Interviewer: The target is a secretion system C-terminal sorting domain-containing protein from Flavobacteriaceae: MEGFSIYPNPVSNNVFTISSASSLEKQVKLYNTVGTLVLDKIVSNKQRINVSHLNAGIYILRVIENNKTATRKLVIK

The starting antibody Fv, with heavy (HC) and light (LC) chains each numbered sequentially, is: VH: EVQLQQSGAELVKPGASVKLSCTASGFTSDDSYSHWVKQRPEQGLEWIGRINPENGLIKYDPKFQGKATITADTSSNSAYLQLSSLTSEDTAVYYCSRSEYYYSIMYWGQGTLVTVSA VL: DIQMTQSPSSLSASLGGKVTITCKASQDIDKSVAWYQHKPGKGPRLLIHYASRLHPGIPSRFSGSGSGRDYSFSISNLEPEDIATYYCLQNLLTSTFGGGTKLEIK

Predicted complex (target, then binder):
Amino acid sequence: MEGFSIYPNPVSNNVFTISSASSLEKQVKLYNTVGTLVLDKIVSNKQRINVSHLNAGIYILRVIENNKTATRKLVIK
Amino acid sequence: EVQLQQSGAELVKPGASVKLSCTASGFTSDDSYSHWVKQRPEQGLEWIGRINPENGLIKYDPKFQGKATITADTSSNSAYLQLSSLTSEDTAVYYCSRSEYYYSIMYWGQGTLVTVSA
Amino acid sequence: DIQMTQSPSSLSASLGGKVTITCKASQDIDKSVAWYQHKPGKGPRLLIHYASRLHPGIPSRFSGSGSGRDYSFSISNLEPEDIATYYCLQNLLTSTFGGGTKLEIK
Repeated sequence: MEGFSIYPNPVSNNVFTISSASSLEKQVKLYNTVGTLVLDKIVSNKQRINVSHLNAGIYILRVIENNKTATRKLVIK
Repeated sequence: EVQLQQSGAELVKPGASVKLSCTASGFTSDDSYSHWVKQRPEQGLEWIGRINPENGLIKYDPKFQGKATITADTSSNSAYLQLSSLTSEDTAVYYCSRSEYYYSIMYWGQGTLVTVSA
Repeated sequence: DIQMTQSPSSLSASLGGKVTITCKASQDIDKSVAWYQHKPGKGPRLLIHYASRLHPGIPSRFSGSGSGRDYSFSISNLEPEDIATYYCLQNLLTSTFGGGTKLEIK
């Protein structure tokens, strides 16, 4: 996924943002360390994502955009 | 208690337009998506499209492009489906539905029957 | 666009029995599939989401599994209330229903 980034990471105030080179919609999936899906949303490029309902910890982030996928570690403080 | 209340049945003539409404109550999520689904007599369910009223993102199934227009009004917690240039193929039950924290549709309205008859 | 091929189109089974319905996606959908029960005159009812997660309030005799393109849904200990049409729905960026499976109980 060209130009993909997430910020801030670590997340310190319950919100993070994702972006890529494309303005296409993105499906954002977040998994805890045992593989349980804890968030699944459709977002626009550079949209803020609220994670205030999630405990502090390590998560796996998957972002899907037009058959392209990016995977990152997300840390929530 | 989460509820979706749809507008009443419609009997309309070919070539006309109709606008269906769906009003939600009991929802607590800021990130819910409104969907519309069609079912023709003796046929399966067809997804028409969705809208996120908070950011205005709209997506249609390609077969409903130009036929369907989905809108929302956050102040009344309502979603709308407008169908244009009605034909007999548009005779169906139309469901509104909502998804929340997960993109899976969790809540459904009772359905609105639209009958297109000359 | 993503196609969902649901099989079979109809089923007949005995009370207390078990049935299995399948959906095959035209591409990997990353477990982005839900299963619905639909009875005439009512809105559909969510049973399973994310391939295998039972929706709160749904009896555990309903189950789902699968990954990639291949997904299965099962009902065990069939009851008369299970007479309905069942649908899979993919939810990867867009949504597409399978063709449905009409369940009869004899």

Designer: All structures and binding changes here are computed predictions, not laboratory measurements.

Interviewer: Would binding suffer with HC L57D and LC N91T?

Designer: No, it is predicted to hold steady. HC D57 hydrogen-bonds to target S44 but sits near the like-charged E25, perhaps cancelling the benefit. LC T91 keeps the backbone hydrogen bond to target Q27. The starting design remains the reference, our best so far.

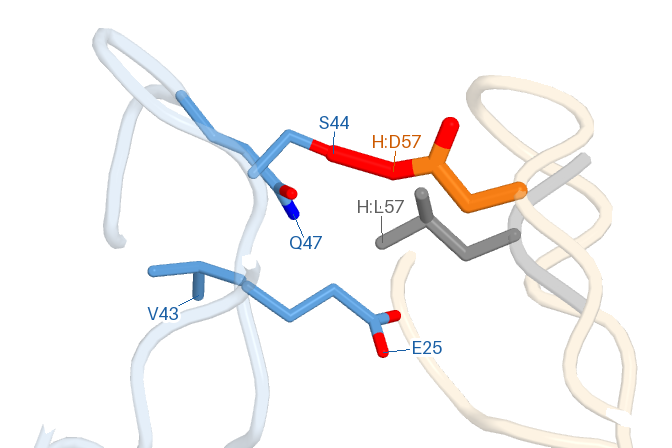
HC L57D near target E25 and S44, with the old side chain gray, the new one orange and target residues blue. These views use one predicted model apiece and draw its polar contacts as dashes; a bond that most other predictions lack is treated as absent in the text.

Interviewer: Rank LC R53Q/N91T against the reference.

Designer: The variant is predicted to bind more strongly and becomes the reference. In CDR-L2, Q53 keeps arginine's contacts with target L37 and adds packing against T36. A neutral side chain may suit this uncharged loop, though the two substitutions aren't tested separately.

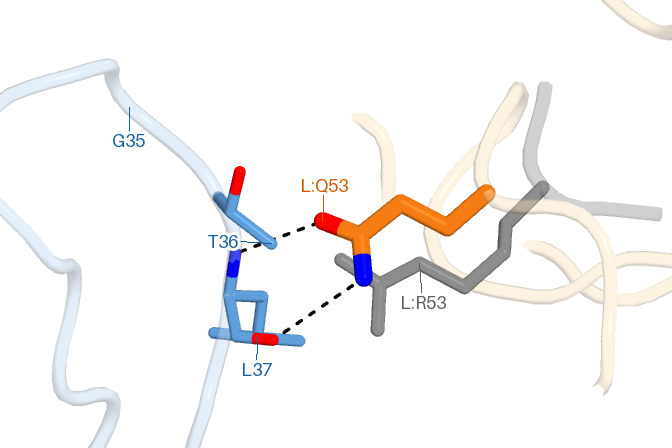
LC R53Q beside target T36 and L37.

Interviewer: Does HC D31E/Y102H make the binder less effective?

Designer: No, equally effective in the prediction, so the reference stays. HC E31 keeps the salt bridge to target K41. HC H102 loses a hydrogen bond to target L37's backbone but still lies against L37 and V38, and adds L39.

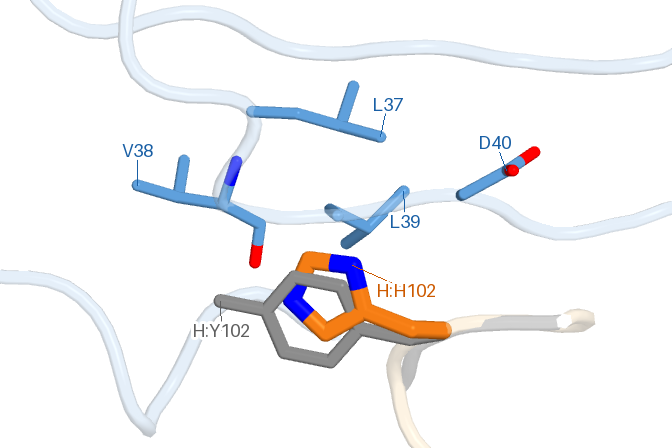
HC Y102H with target L37, V38 and L39.

Interviewer: Is HC S29N/Y33P a poorer binder?

Designer: No, it is modelled as equivalent and isn't kept. HC S29 has little contact to lose. Proline gives up HC Y33's hydrogen bond and most of its packing with target I42, suggesting that this tyrosine is dispensable.

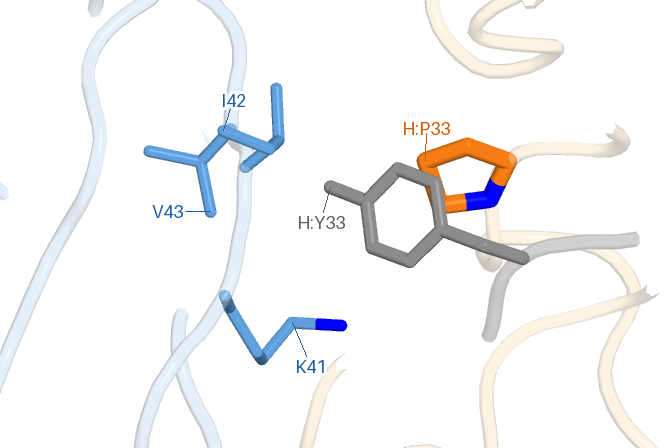
HC Y33P near target K41 and I42.

Interviewer: How does HC Y101S with LC S32D fare?

Designer: About equally, by prediction, so nothing carries forward. HC S101 loses the backbone pairing with target D40 and the packing on H53. LC D32 turns a hydrogen bond with target K29 into a salt bridge, but approaches the negative D40. Gains and losses may balance.

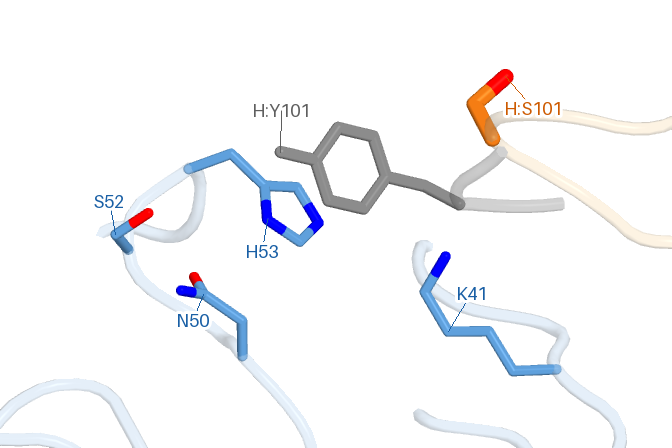
HC Y101S near target S52 and H53.

Interviewer: Would LC S32K/Y50N tighten or loosen the grip?

Designer: Loosen it greatly, the prediction says, and the reference stands. No reliable pose emerges, so I can only infer why. Lysine puts positive charge where serine bonds to target K29, and asparagine removes the ring resting against target Y31 and L37.

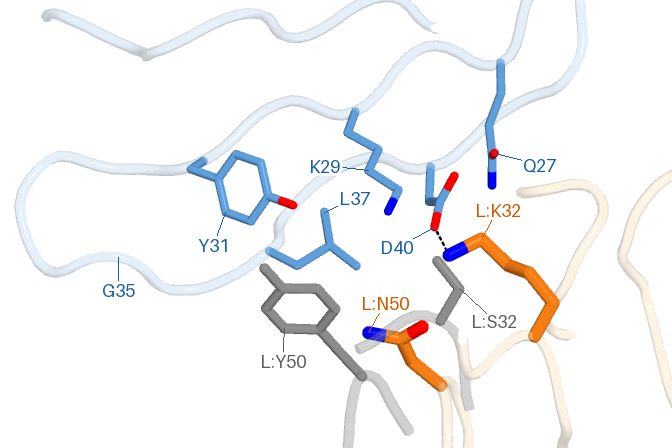
LC Y50N and S32K with target K29, Y31 and L37.

Interviewer: Would binding suffer with HC L57M/Y101T and LC Y50R?

Designer: Yes, the predicted loss is large, and all three are dropped. LC R50 loses target Y31 and brings positive charge near K29. HC T101 loses target D40 and H53, and HC M57 loses V43. Since serine at HC 101 is tolerated, I suspect the arginine.

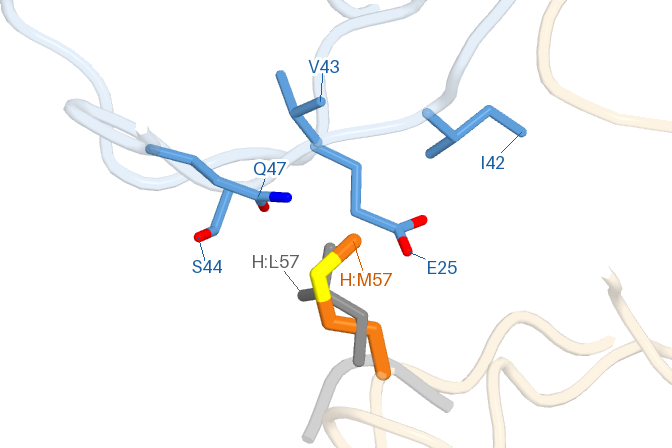
HC L57M near target E25, V43 and S44.

Interviewer: Which binds more strongly, HC Y33G with LC L93I, or the reference?

Designer: Neither; the predictions look equivalent, so the reference holds. LC I93 contacts target Q27 just as leucine does. HC G33 gives up target I42, again suggesting that the tyrosine contributes little.

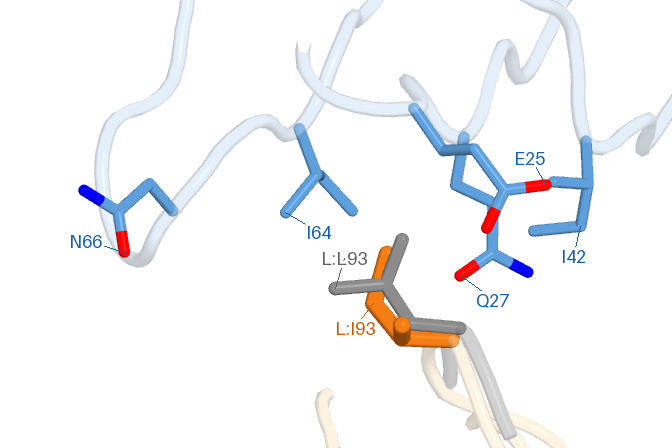
LC L93I with target Q27 and I64.

Interviewer: Does HC Y101V/Y102F with LC S32G make it less effective?

Designer: Yes, far less in the model, so it is discarded. The pose shifts: HC F102 leaves target L37 and V38 for I42, HC V101 only grazes D40, and LC G32 loses K29. Several anchors go together, so I can't blame one substitution.

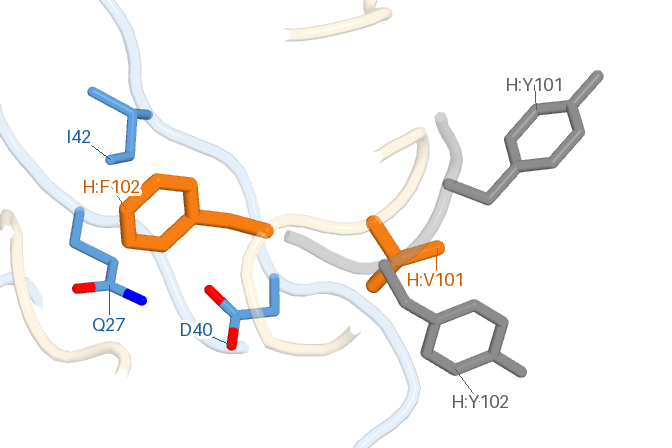
HC Y102F and Y101V with target D40 and I42, the old binder overlaid on the new pose.

Interviewer: Is LC S32N/Y50F a poorer binder?

Designer: No, it is predicted to be equivalent, leaving the reference unchanged. LC N32 still hydrogen-bonds to target K29. LC F50 loses the hydrogen bond to target Y31 but packs against both Y31 and L37, so the ring probably matters more than its hydroxyl.

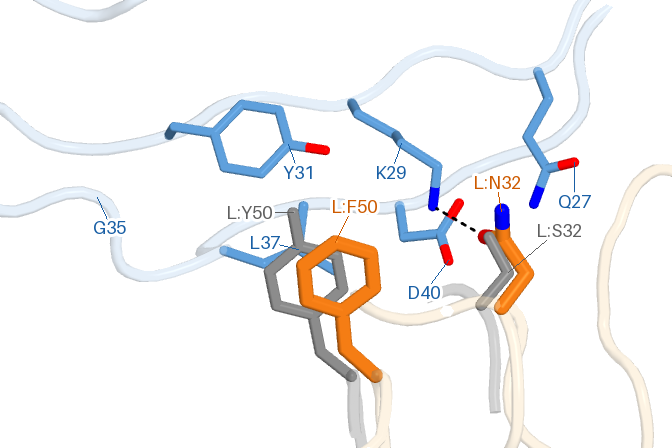
LC Y50F and S32N with target K29, Y31 and L37.

Interviewer: How does HC Y103W with LC Y50W compare?

Designer: It is predicted to fare worse and is set aside. HC W103 keeps target D40 and I42. LC W50 adds packing on target K29 and loses the Y31 hydrogen bond, as the tolerated phenylalanine does. Bulk may be the problem, but the contacts don't settle it.

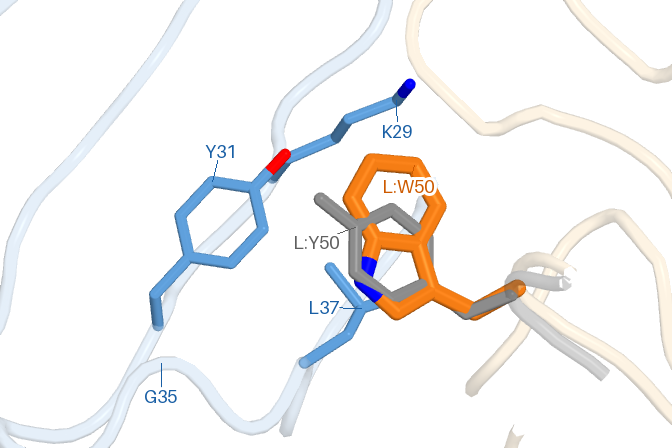
LC Y50W with target K29, Y31 and L37.

Interviewer: Would LC K31D/T91N tighten or loosen the grip?

Designer: Neither, by prediction, so we keep the reference. LC 31 has no lasting target contact with either charge. LC 91 bonds to target Q27 through its backbone, which asparagine and threonine supply alike.

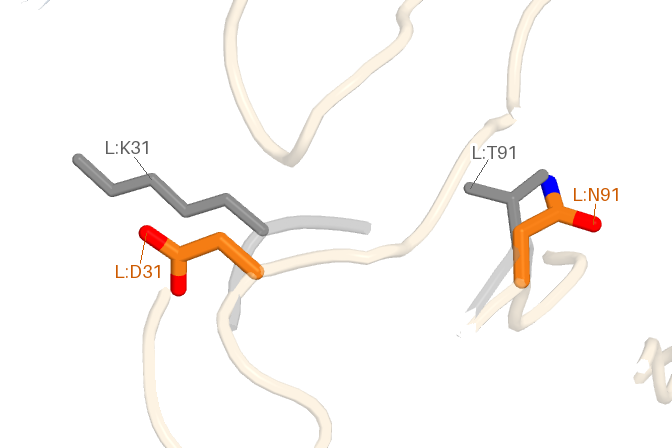
LC T91N and K31D, with no target residue close enough to draw.

Interviewer: Would binding suffer with LC S32E/T91H/L93G?

Designer: Yes, predicted binding falls sharply, and none is retained. LC E32 forms a salt bridge with target K29 but nears D40, much like the tolerated aspartate. LC 91 and 93 keep their backbone bonds to target Q27, but glycine removes the packing there. That loss, or the added bulk at the other two positions, may be responsible.

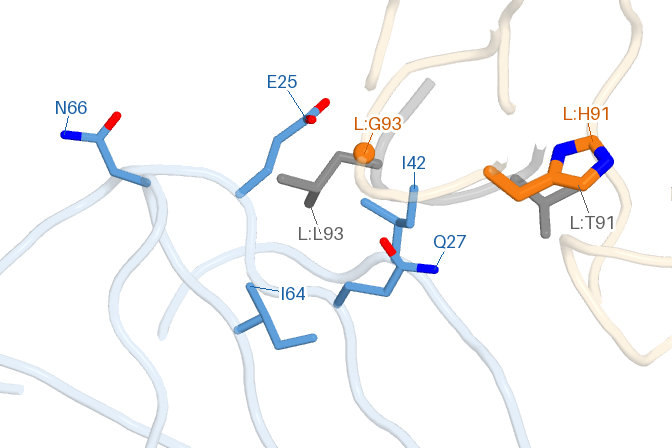
LC L93G and T91H with target Q27 and I64.

Interviewer: Rank HC P53A with LC L93F against the reference.

Designer: The variant is predicted to be stronger and becomes the reference. In CDR-L3, leucine packs only against target Q27, whereas F93 spreads across E25, K26, Q27 and I64. A broad ring plausibly suits I64 and the carbon stems of those polar side chains. HC A53 makes no stable contact, though it could help indirectly.

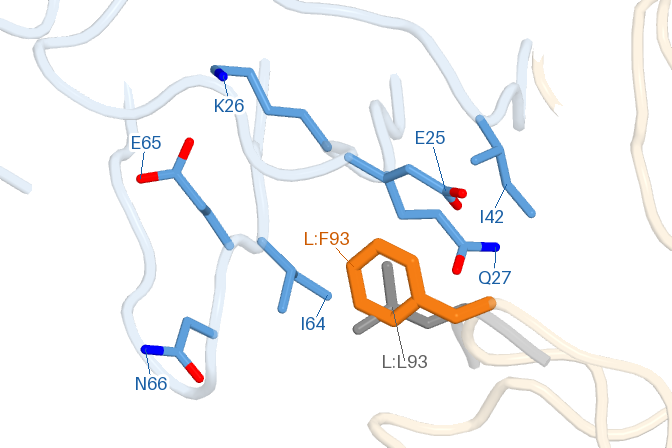
LC L93F with target E25, K26, Q27 and I64.

Interviewer: Does HC N55I with LC L92K make it less effective?

Designer: Yes, much less by prediction, so the reference stays. The pose moves, and HC I55 loses asparagine's hydrogen bonds to target Q47 and the I42 backbone. LC K92 has no stable contact; its charge may be unwelcome near the hydrophobic target I64.

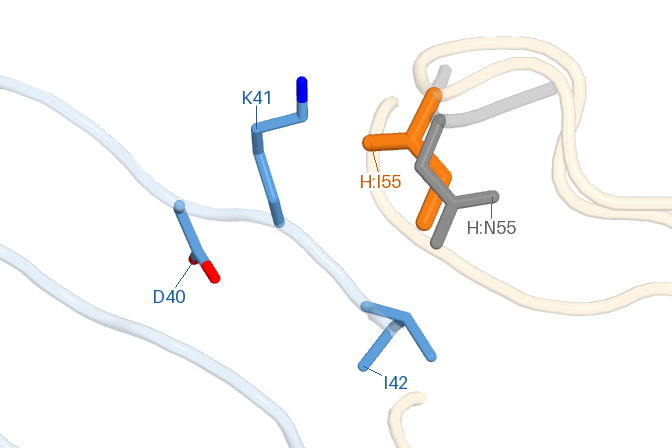
HC N55I near target K41 and I42, the old binder overlaid on the new pose.

Interviewer: Is HC Y101L with LC S32K/F93H a poorer binder?

Designer: Yes, it is predicted to be far poorer and isn't adopted. Without a trustworthy pose, the cause is uncertain. Lysine at LC 32 could again repel target K29, while the tyrosine against target H53 and the phenylalanine against I64 are both replaced.

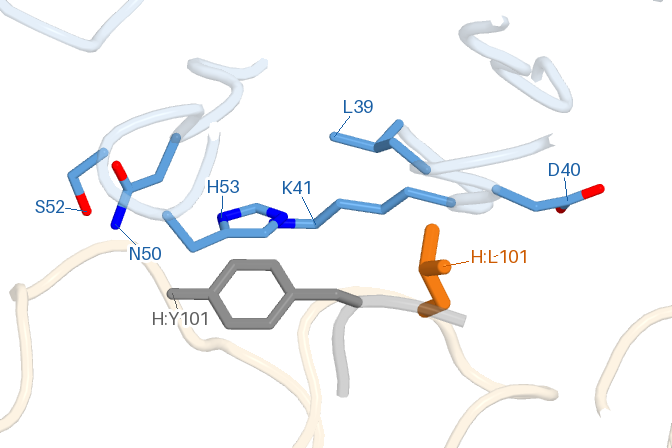
HC Y101L near target D40 and H53.

Interviewer: How does HC N55W/Y103I with LC L92F fare?

Designer: Better in the prediction, making it the new reference. HC W55 trades hydrogen bonds for packing against target Q47 and R48, whose side chains can lie along a flat ring. LC F92 packs against target I64, which leucine only brushes. HC I103 loses packing but keeps the backbone pairing with target D40. Elsewhere, HC K59 takes over the salt bridge to target E25 from HC R50. The added aromatic contact may explain the gain, but no substitution is isolated.

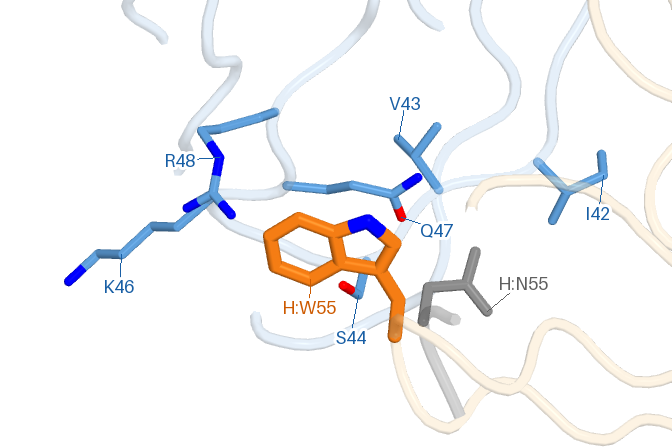
HC N55W with target Q47 and R48.

Interviewer: Which design is best overall?

Designer: That one, predicted to bind far better than the start, with a confidently modelled interface. It carries HC P53A/N55W/Y103I and LC R53Q/N91T/L92F/L93F: VH: EVQLQQSGAELVKPGASVKLSCTASGFTSDDSYSHWVKQRPEQGLEWIGRINAEWGLIKYDPKFQGKATITADTSSNSAYLQLSSLTSEDTAVYYCSRSEYYISIMYWGQGTLVTVSA VL: DIQMTQSPSSLSASLGGKVTITCKASQDIDKSVAWYQHKPGKGPRLLIHYASQLHPGIPSRFSGSGSGRDYSFSISNLEPEDIATYYCLQTFFTSTFGGGTKLEIK

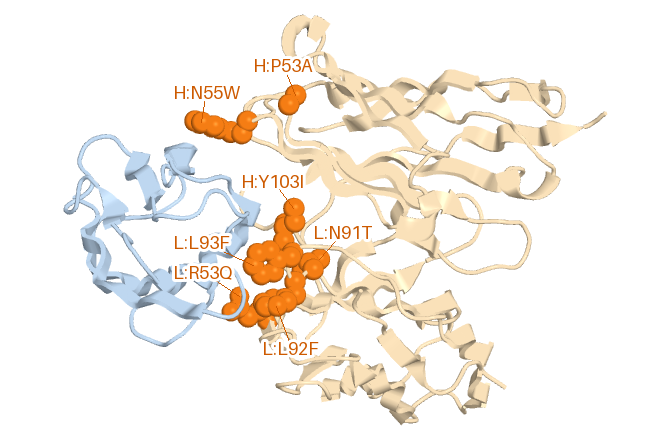
The final complex, with the target pale blue, the binder pale orange and side chains that differ from the start as orange spheres.

Interviewer: What does this target want from a binder?

Designer: The predictions favor aromatic packing around a set of backbone hydrogen bonds. HC 101 and 103 pair with target D40, HC Y102 bonds to L37 and V38, and LC 91 and 93 bond to Q27. They favor phenylalanines at LC 92 and 93 against target I64, tryptophan at HC 55 against Q47 and R48, and tyrosine or phenylalanine at LC 50 against Y31 and L37. Neutral glutamine suits LC 53.

Acidic residues meet the target's positive charges: HC 31 pairs with K41, and LC D30 with K29 and R62. LC 32 accepts serine, asparagine or aspartate, while HC 33 and LC 31 appear forgiving.

The predictions disfavor positive charge at LC 32, 50 or 92, loss of the LC 50 ring, glycine at LC 93, and changing HC 101 and 102 together. These lessons all come from combined substitutions, so each residue's share remains an inference.